# Designing a minibinder for a poly [ADP-ribose] polymerase

The target is poly [ADP-ribose] polymerase from Dreissena polymorpha.

Target sequence: MKPKKIRLGDLSPVTTLDLYHGTDNLEAVRGISINNFDSRTSGKNMTRFGDGAYFATDAKYSHEYTKGPHRFMFQAKVLVGEATEGKPEYRRPPSRPGMDHELYDSCVDVLKNPRTYVLFEKAQCYPEFIIHYHSIGDLKNTPAQDATELTSCCLL

Starting binder sequence: NYDILILPPDEPEEDEAERKSAKIRSVMRQAFGPGDNIMVYTYADIRDKSDEELKEMIRQDDPDIPEDVLQMHLEVILIVKERN

In silico complex, binder last:
Amino acid sequence: MKPKKIRLGDLSPVTTLDLYHGTDNLEAVRGISINNFDSRTSGKNMTRFGDGAYFATDAKYSHEYTKGPHRFMFQAKVLVGEATEGKPEYRRPPSRPGMDHELYDSCVDVLKNPRTYVLFEKAQCYPEFIIHYHSIGDLKNTPAQDATELTSCCLL
Amino acid sequence: NYDILILPPDEPEEDEAERKSAKIRSVMRQAFGPGDNIMVYTYADIRDKSDEELKEMIRQDDPDIPEDVLQMHLEVILIVKERN
């Protein structure tokens, strides 16, 4: 059964990306697995691009926001549609220029080659897999010895 | 020394599971460099196993796995089972 990809009020094909969400909190893993990527109630803190669910375009970048040693990463298919630059005060995407009734579909850190997407509706997000891995090192540029201590757990 | 978790609405066909497994391994290698021990389990692999059978499955693939890592793998597996 296909996911719904037309719910964004546009008959054109909706841009979909494979994006990544990292956390080091098992309760966040439980919450996401049960309820999908829901809005956060205290999203004013650390919400540079809006108060929604944050995804990285690069798994390595997503990893950088976690602390060890137990780390979790979701890969999700995300209906990003048309994006605009995010702002901290956004609790939903802004309206498109000249279209008061049509919102953008997502927010980004920058329009050209974004590293971060912010989604405001859980129906736009489709978790596909979760990885549990163990890393003593917390930096991507650390020596190869840290990489040899990585352990991952993913279920299909 | 690792497993991969996927949260599908249906059990994938065997060739689809293989493609997803290859994608996950590629993602991990790109992000963290070459890792030797990326293990992939499907929901079919875990659905009918007890907690002890799941631990044994993991230990068979990584006999030197630290107990705290094994236990955390199990916790994630149990979350997936509870969802389905």

Every structure and outcome here is predicted, and none is measured.

## The first strand and the fourth helix

What does Leu5Val + Asp62His do to the starting binder?

Result: The variant ranks about the same, so the start remains the running best. Binder Leu5 forms backbone hydrogen bonds with target Cys154 and Leu155, whereas valine rests against target Phe129 and Ile131, possibly an even trade. Loop position 62 has no lasting target contact either way.

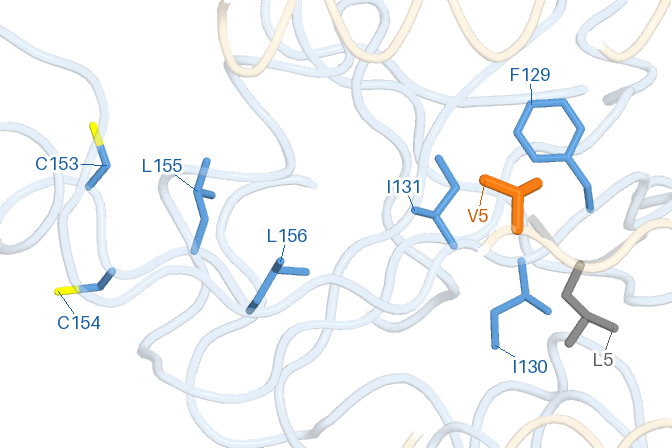
Leu5Val near target Phe129, Ile131 and Cys154, with the old side chain gray, the new one orange and target residues blue. These views use one predicted model apiece and draw its polar contacts as dashes; a bond that most other predictions lack is treated as absent in the text.

How does Asp3Asn + Met72Tyr fare?

Result: It comes out level and is not kept. The binder shifts, and position 3 loses its backbone bonds to target Ser152 and Cys153. Tyrosine retains methionine's contacts with target Leu26, His70, Phe72 and His132, suggesting room for a ring.

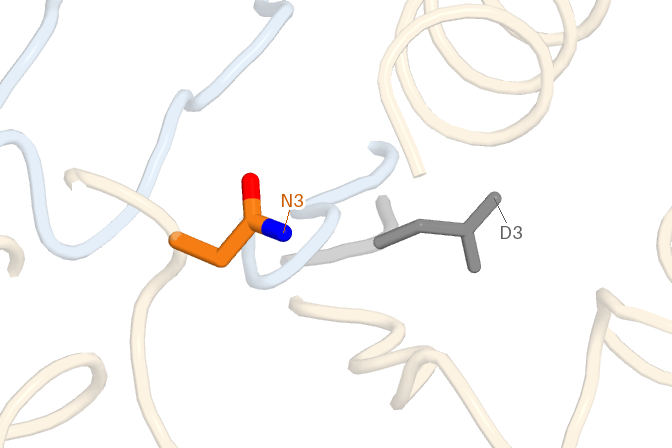
Asp3Asn, with the old binder laid onto the new pose.

What follows from Tyr43Lys + Met72Asn?

Result: The ranking hardly moves, and the running best stands. Either residue at 43 only grazes target Leu156. The shorter, polar asparagine keeps target His70 and His132 but loses Leu26 and Phe72, so those hydrophobic contacts seem dispensable at 72.

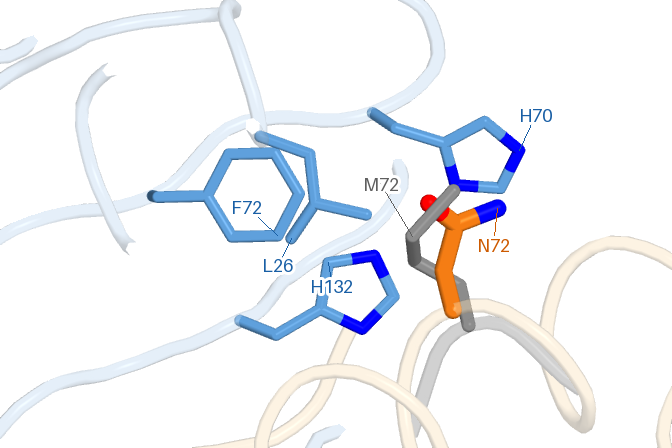
Met72Asn beside target Leu26, His70, Phe72 and His132.

How does Ile4Asn + Ile79Ala compare?

Result: It falls far behind in the prediction. The binder adopts a different pose, with position 4 brushing target Leu8 instead of Cys153 and Cys154. Alanine loses Ile79's packing against target Leu26 and Arg30. Reduced hydrophobic bulk at either position could be responsible.

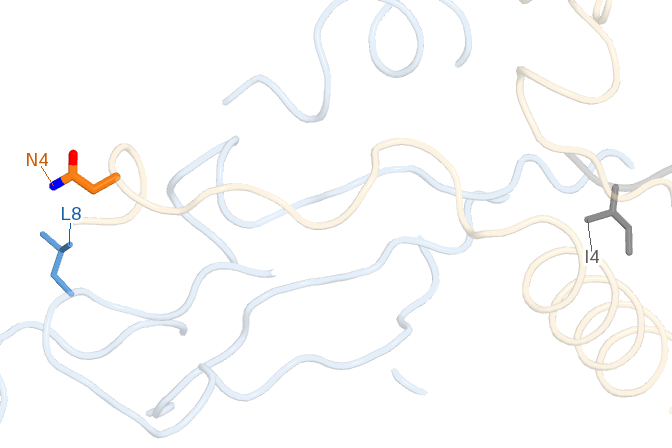
Ile4Asn near target Leu8, with the old binder laid onto the new pose.

## The helices and the second strand

What happens with Lys20Trp + Ser21Glu?

Result: The variant ranks much the same and is set aside. Neither original residue holds a target contact, and of the replacements only tryptophan skims target Glu128. The binder moves, separating its Ala31 from target Lys60.

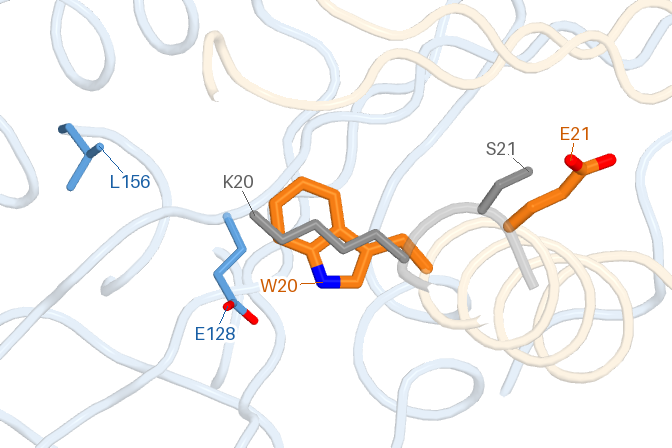
Lys20Trp + Ser21Glu with target Glu128 and Leu156.

Where does Ile46Leu + Met72His rank?

Result: About level with the running best, which stays. Histidine gives up target Leu26 and Phe72, keeps His132 and hydrogen-bonds to His70, so a polar contact may offset lost packing. Position 46 stays off the interface, while binder Ile4 gains target Ser152.

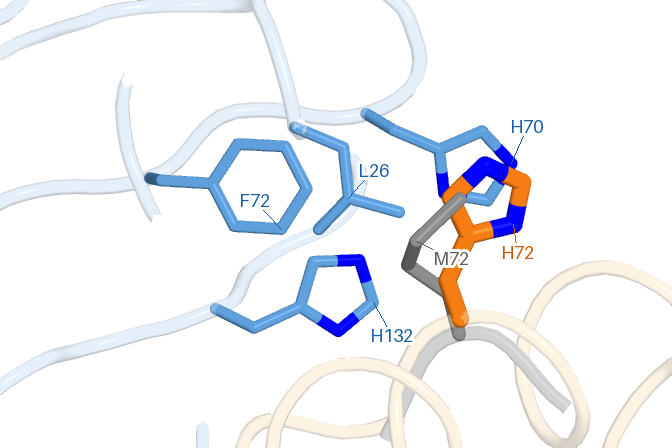
Met72His among target Leu26, His70, Phe72 and His132.

What does Tyr41Trp + Asp68Lys do?

Result: It ranks worse. The binder shifts, and faint contacts vanish between position 41 and target Leu155, and between 68 and target His70 and His134. Such small losses do not readily explain the drop.

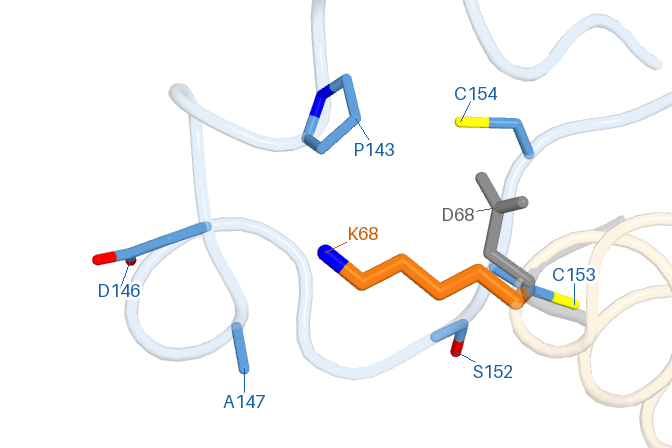
Asp68Lys with target Pro143, Asp146 and Ala147, the old binder laid onto the new pose.

How does Ile24Met + Ile46Trp fare?

Result: The prediction is essentially unchanged, and neither substitution is kept. Flexible methionine retains target Phe129 and adds Gln75 and Ile131, while position 46 still has no partner. Extra contacts need not improve a design.

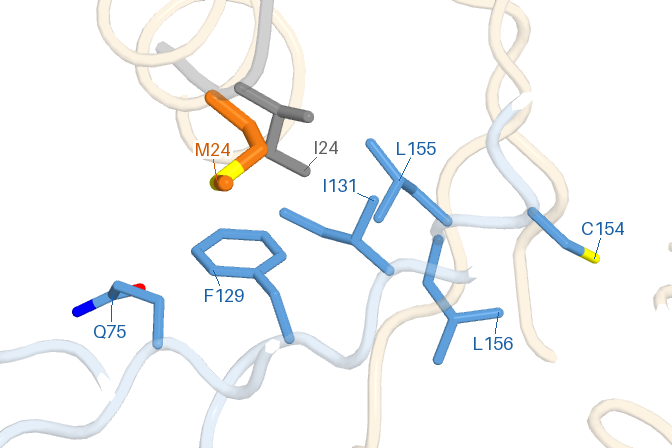
Ile24Met near target Gln75, Phe129 and Ile131.

What comes of Tyr41Thr + Ile79Arg?

Result: This pair ranks far worse. Arginine leaves target Leu26 and Arg30 to meet Ile34 and hydrogen-bond to the Ser33 backbone. Threonine loses the light touch on target Leu155, and in the shifted pose binder Leu5 replaces Ile6 against target Phe129. A positive charge may be unwelcome near target Arg30, though losing binder Tyr41 could also matter.

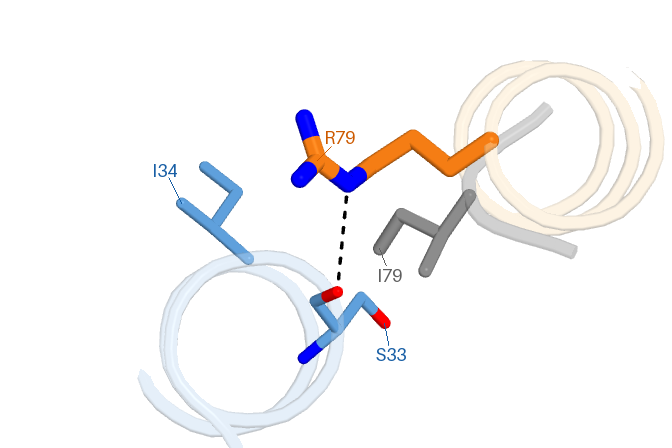
Ile79Arg beside target Ser33 and Ile34, with the old binder laid onto the new pose.

How does Ala31Leu + Val76Gln compare?

Result: It comes out far behind. Leucine keeps target Ala59 and trades Lys60 for Tyr133. Glutamine keeps target Ile130 but loses Phe72. A polar amide probably suits that hydrophobic patch poorly, although added bulk at 31 may contribute.

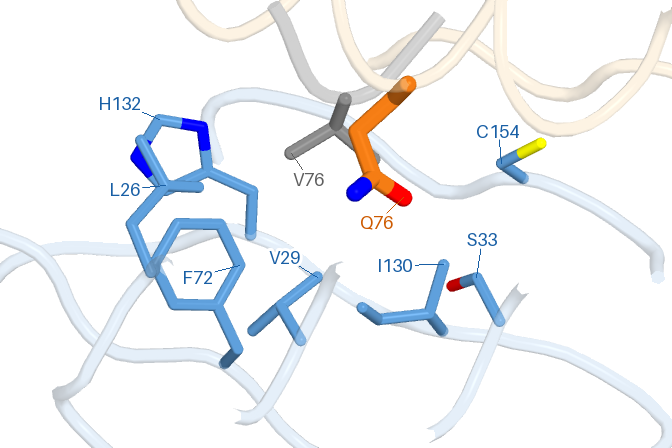
Val76Gln with target Leu26, Phe72 and Ile130.

What happens with Val40Arg + Tyr41Arg?

Result: The ranking is far worse. Val40 has no stable target contact and Tyr41 only brushes target Leu155; neither arginine finds a partner. The binder shifts, and its Val76 loses target Ile130. Adjacent positive charges might disturb the binder's own second strand.

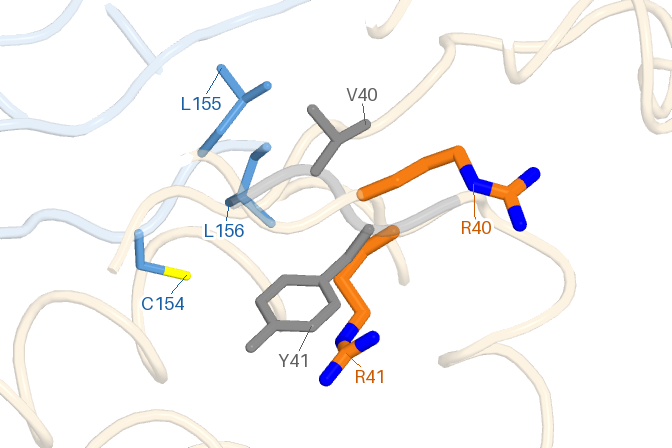
Val40Arg + Tyr41Arg with target Cys154, Leu155 and Leu156.

Where does Met39Leu + Tyr43Phe land?

Result: It roughly ties, leaving the running best in place. Position 39 remains off the interface, and 43 loses only a glancing contact with target Leu156. Both swaps are conservative, which may explain the tolerance.

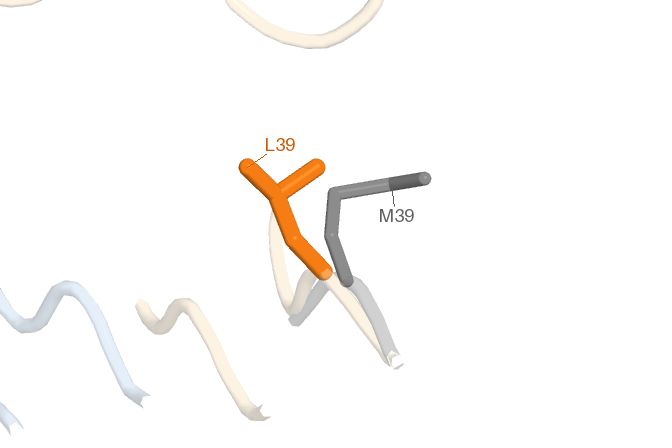
Met39Leu, with no target residue close enough to draw.

What does Lys20Leu + Met39Ile change?

Result: The rank holds steady, and the start is still the running best. Leucine gains a hydrophobic contact with target Phe129, and binder Lys23 settles against target Asp18, without evident benefit. Position 39 again has no target partner.

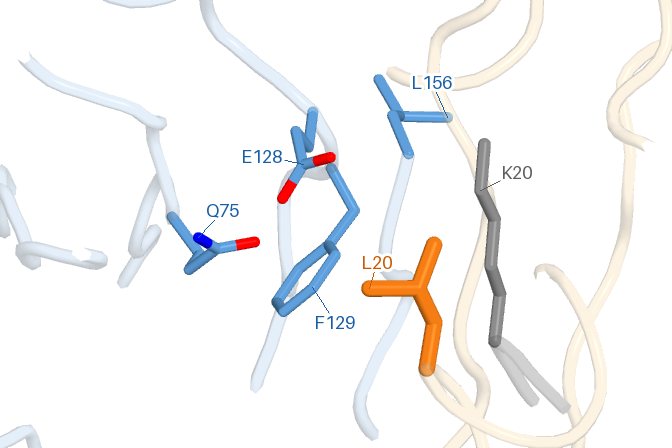
Lys20Leu near target Gln75, Glu128 and Phe129.

## Along the fourth helix and first strand

How does Pro8Lys + Arg83Ala fare?

Result: It comes out ahead in the prediction and becomes the running best. Alanine gives up arginine's hydrogen bond to the target Ser33 backbone but lies against both Ser33 and Ile34. The binder shifts, and its Ile79 gains target Val29. Position 8 still grazes target Glu128 but no longer Leu156. A small residue at 83 may let the helix sit closer, or removing proline may free the strand.

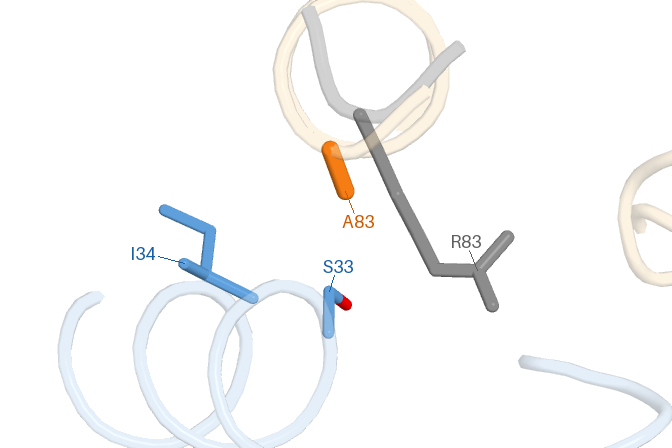
Arg83Ala beside target Ser33 and Ile34.

What does adding Ile6Tyr + Met72Arg do?

Result: The variant ranks worse and is dropped. Tyrosine rests against target Phe129, which Ile6 now only brushes, and arginine keeps methionine's partners. As the binder moves, its Asp3 and Leu5 gain backbone bonds to target His132 and Ile130, respectively. These contacts do not explain the setback.

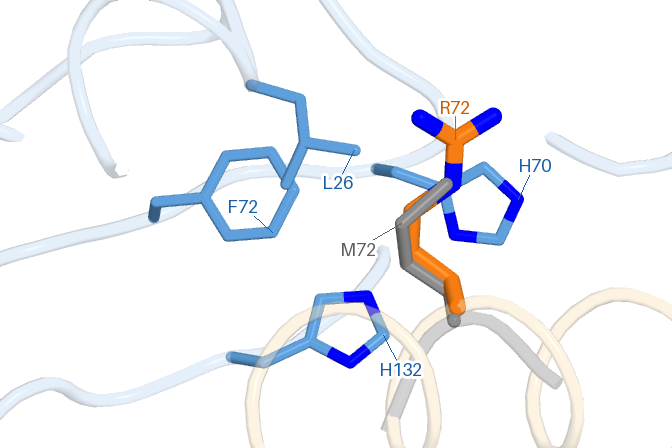
Met72Arg among target Leu26, His70, Phe72 and His132.

What follows from Met72Gln + Glu75Pro?

Result: It falls far behind the running best. Both original residues touch target Leu26, but the variant cannot be placed reliably, so its contacts are unknown. Proline lacks the backbone hydrogen a helix needs and is the likelier cause, since position 72 accepts some other polar residues.

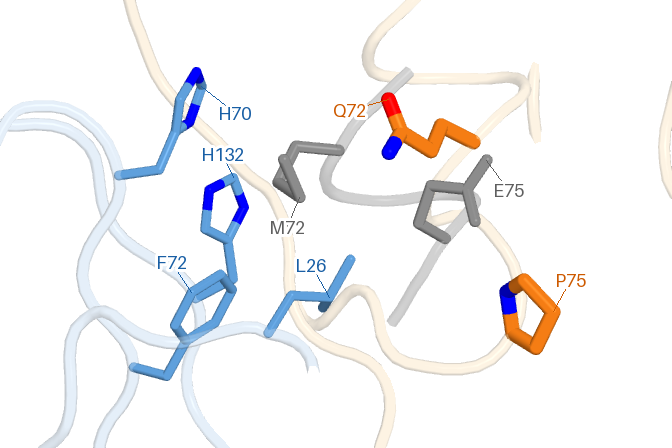
Met72Gln + Glu75Pro laid onto the earlier design's pose, with target Leu26, His70, Phe72 and His132.

How does Asp3Gly + Ile79Val compare?

Result: It comes out behind. In a shifted pose, glycine bonds to the backbone of target His132, which aspartate only skims. Valine keeps target Val29 and Arg30 but loses Leu26. Its shorter reach may be the cost, as may glycine's flexibility in a strand.

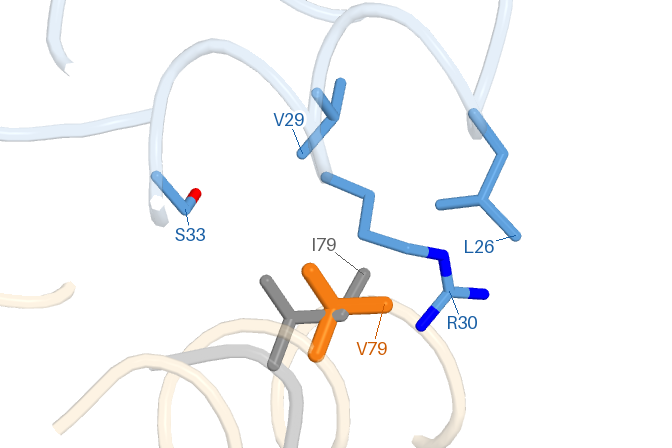
Ile79Val near target Leu26, Val29 and Arg30.

Where does Ile6Met + Lys8Phe rank?

Result: It ranks better and becomes the running best. Glancing contacts give way to hydrophobic packing, with methionine against target Phe129 and Ile131, and phenylalanine against Phe129. The binder shifts, losing contacts from its Lys23, Val27 and Met28 to target Asp18, Tyr20 and Ile131, respectively, and bringing its Glu16 near the like-charged target Glu128. Covering the hydrophobic patch plausibly outweighs these costs.

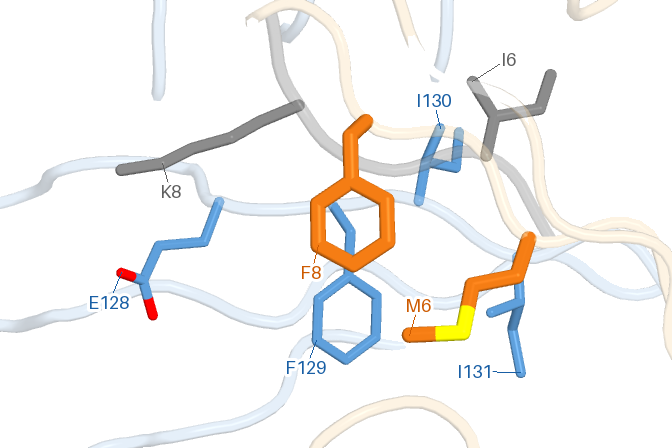
Ile6Met + Lys8Phe with target Phe129 and Ile131, the old binder laid onto the new pose.

## The whole interface

The overall best carries Ile6Met + Pro8Phe + Arg83Ala. It ranks far better than the start, and its interface is predicted with confidence.

Final binder sequence: NYDILMLFPDEPEEDEAERKSAKIRSVMRQAFGPGDNIMVYTYADIRDKSDEELKEMIRQDDPDIPEDVLQMHLEVILIVKEAN

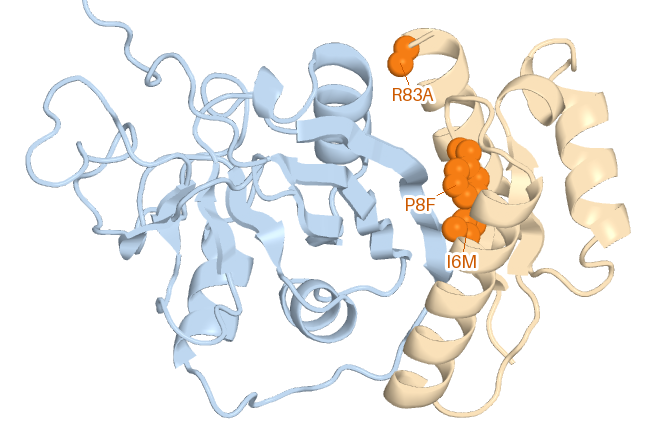
The final complex, with the target pale blue, the binder pale orange and side chains that differ from the start as orange spheres.

The predictions favor a binder strand whose positions 5 and 7 form backbone bonds with target His132 and Ile130. Hydrophobic side chains at binder 6, 8 and 24 cover target Phe129 and Ile131, while those at 4, 28 and 32 meet target Tyr133.

On the fourth helix, they favor valine at 76 against target Phe72 and Ile130, isoleucine at 79 against target Leu26, Val29 and Arg30, and a small residue at 83 beside target Ser33 and Ile34. Binder His73 adds a hydrogen bond to target His132, and binder Glu82 a salt bridge to target Arg30. Position 72 accepts methionine, tyrosine, asparagine or histidine.

Because substitutions come in pairs, individual blame is uncertain. Still, the predictions favor keeping binder Tyr41 and avoiding proline at 75, a polar residue at 76, and a shorter or charged side chain at 79.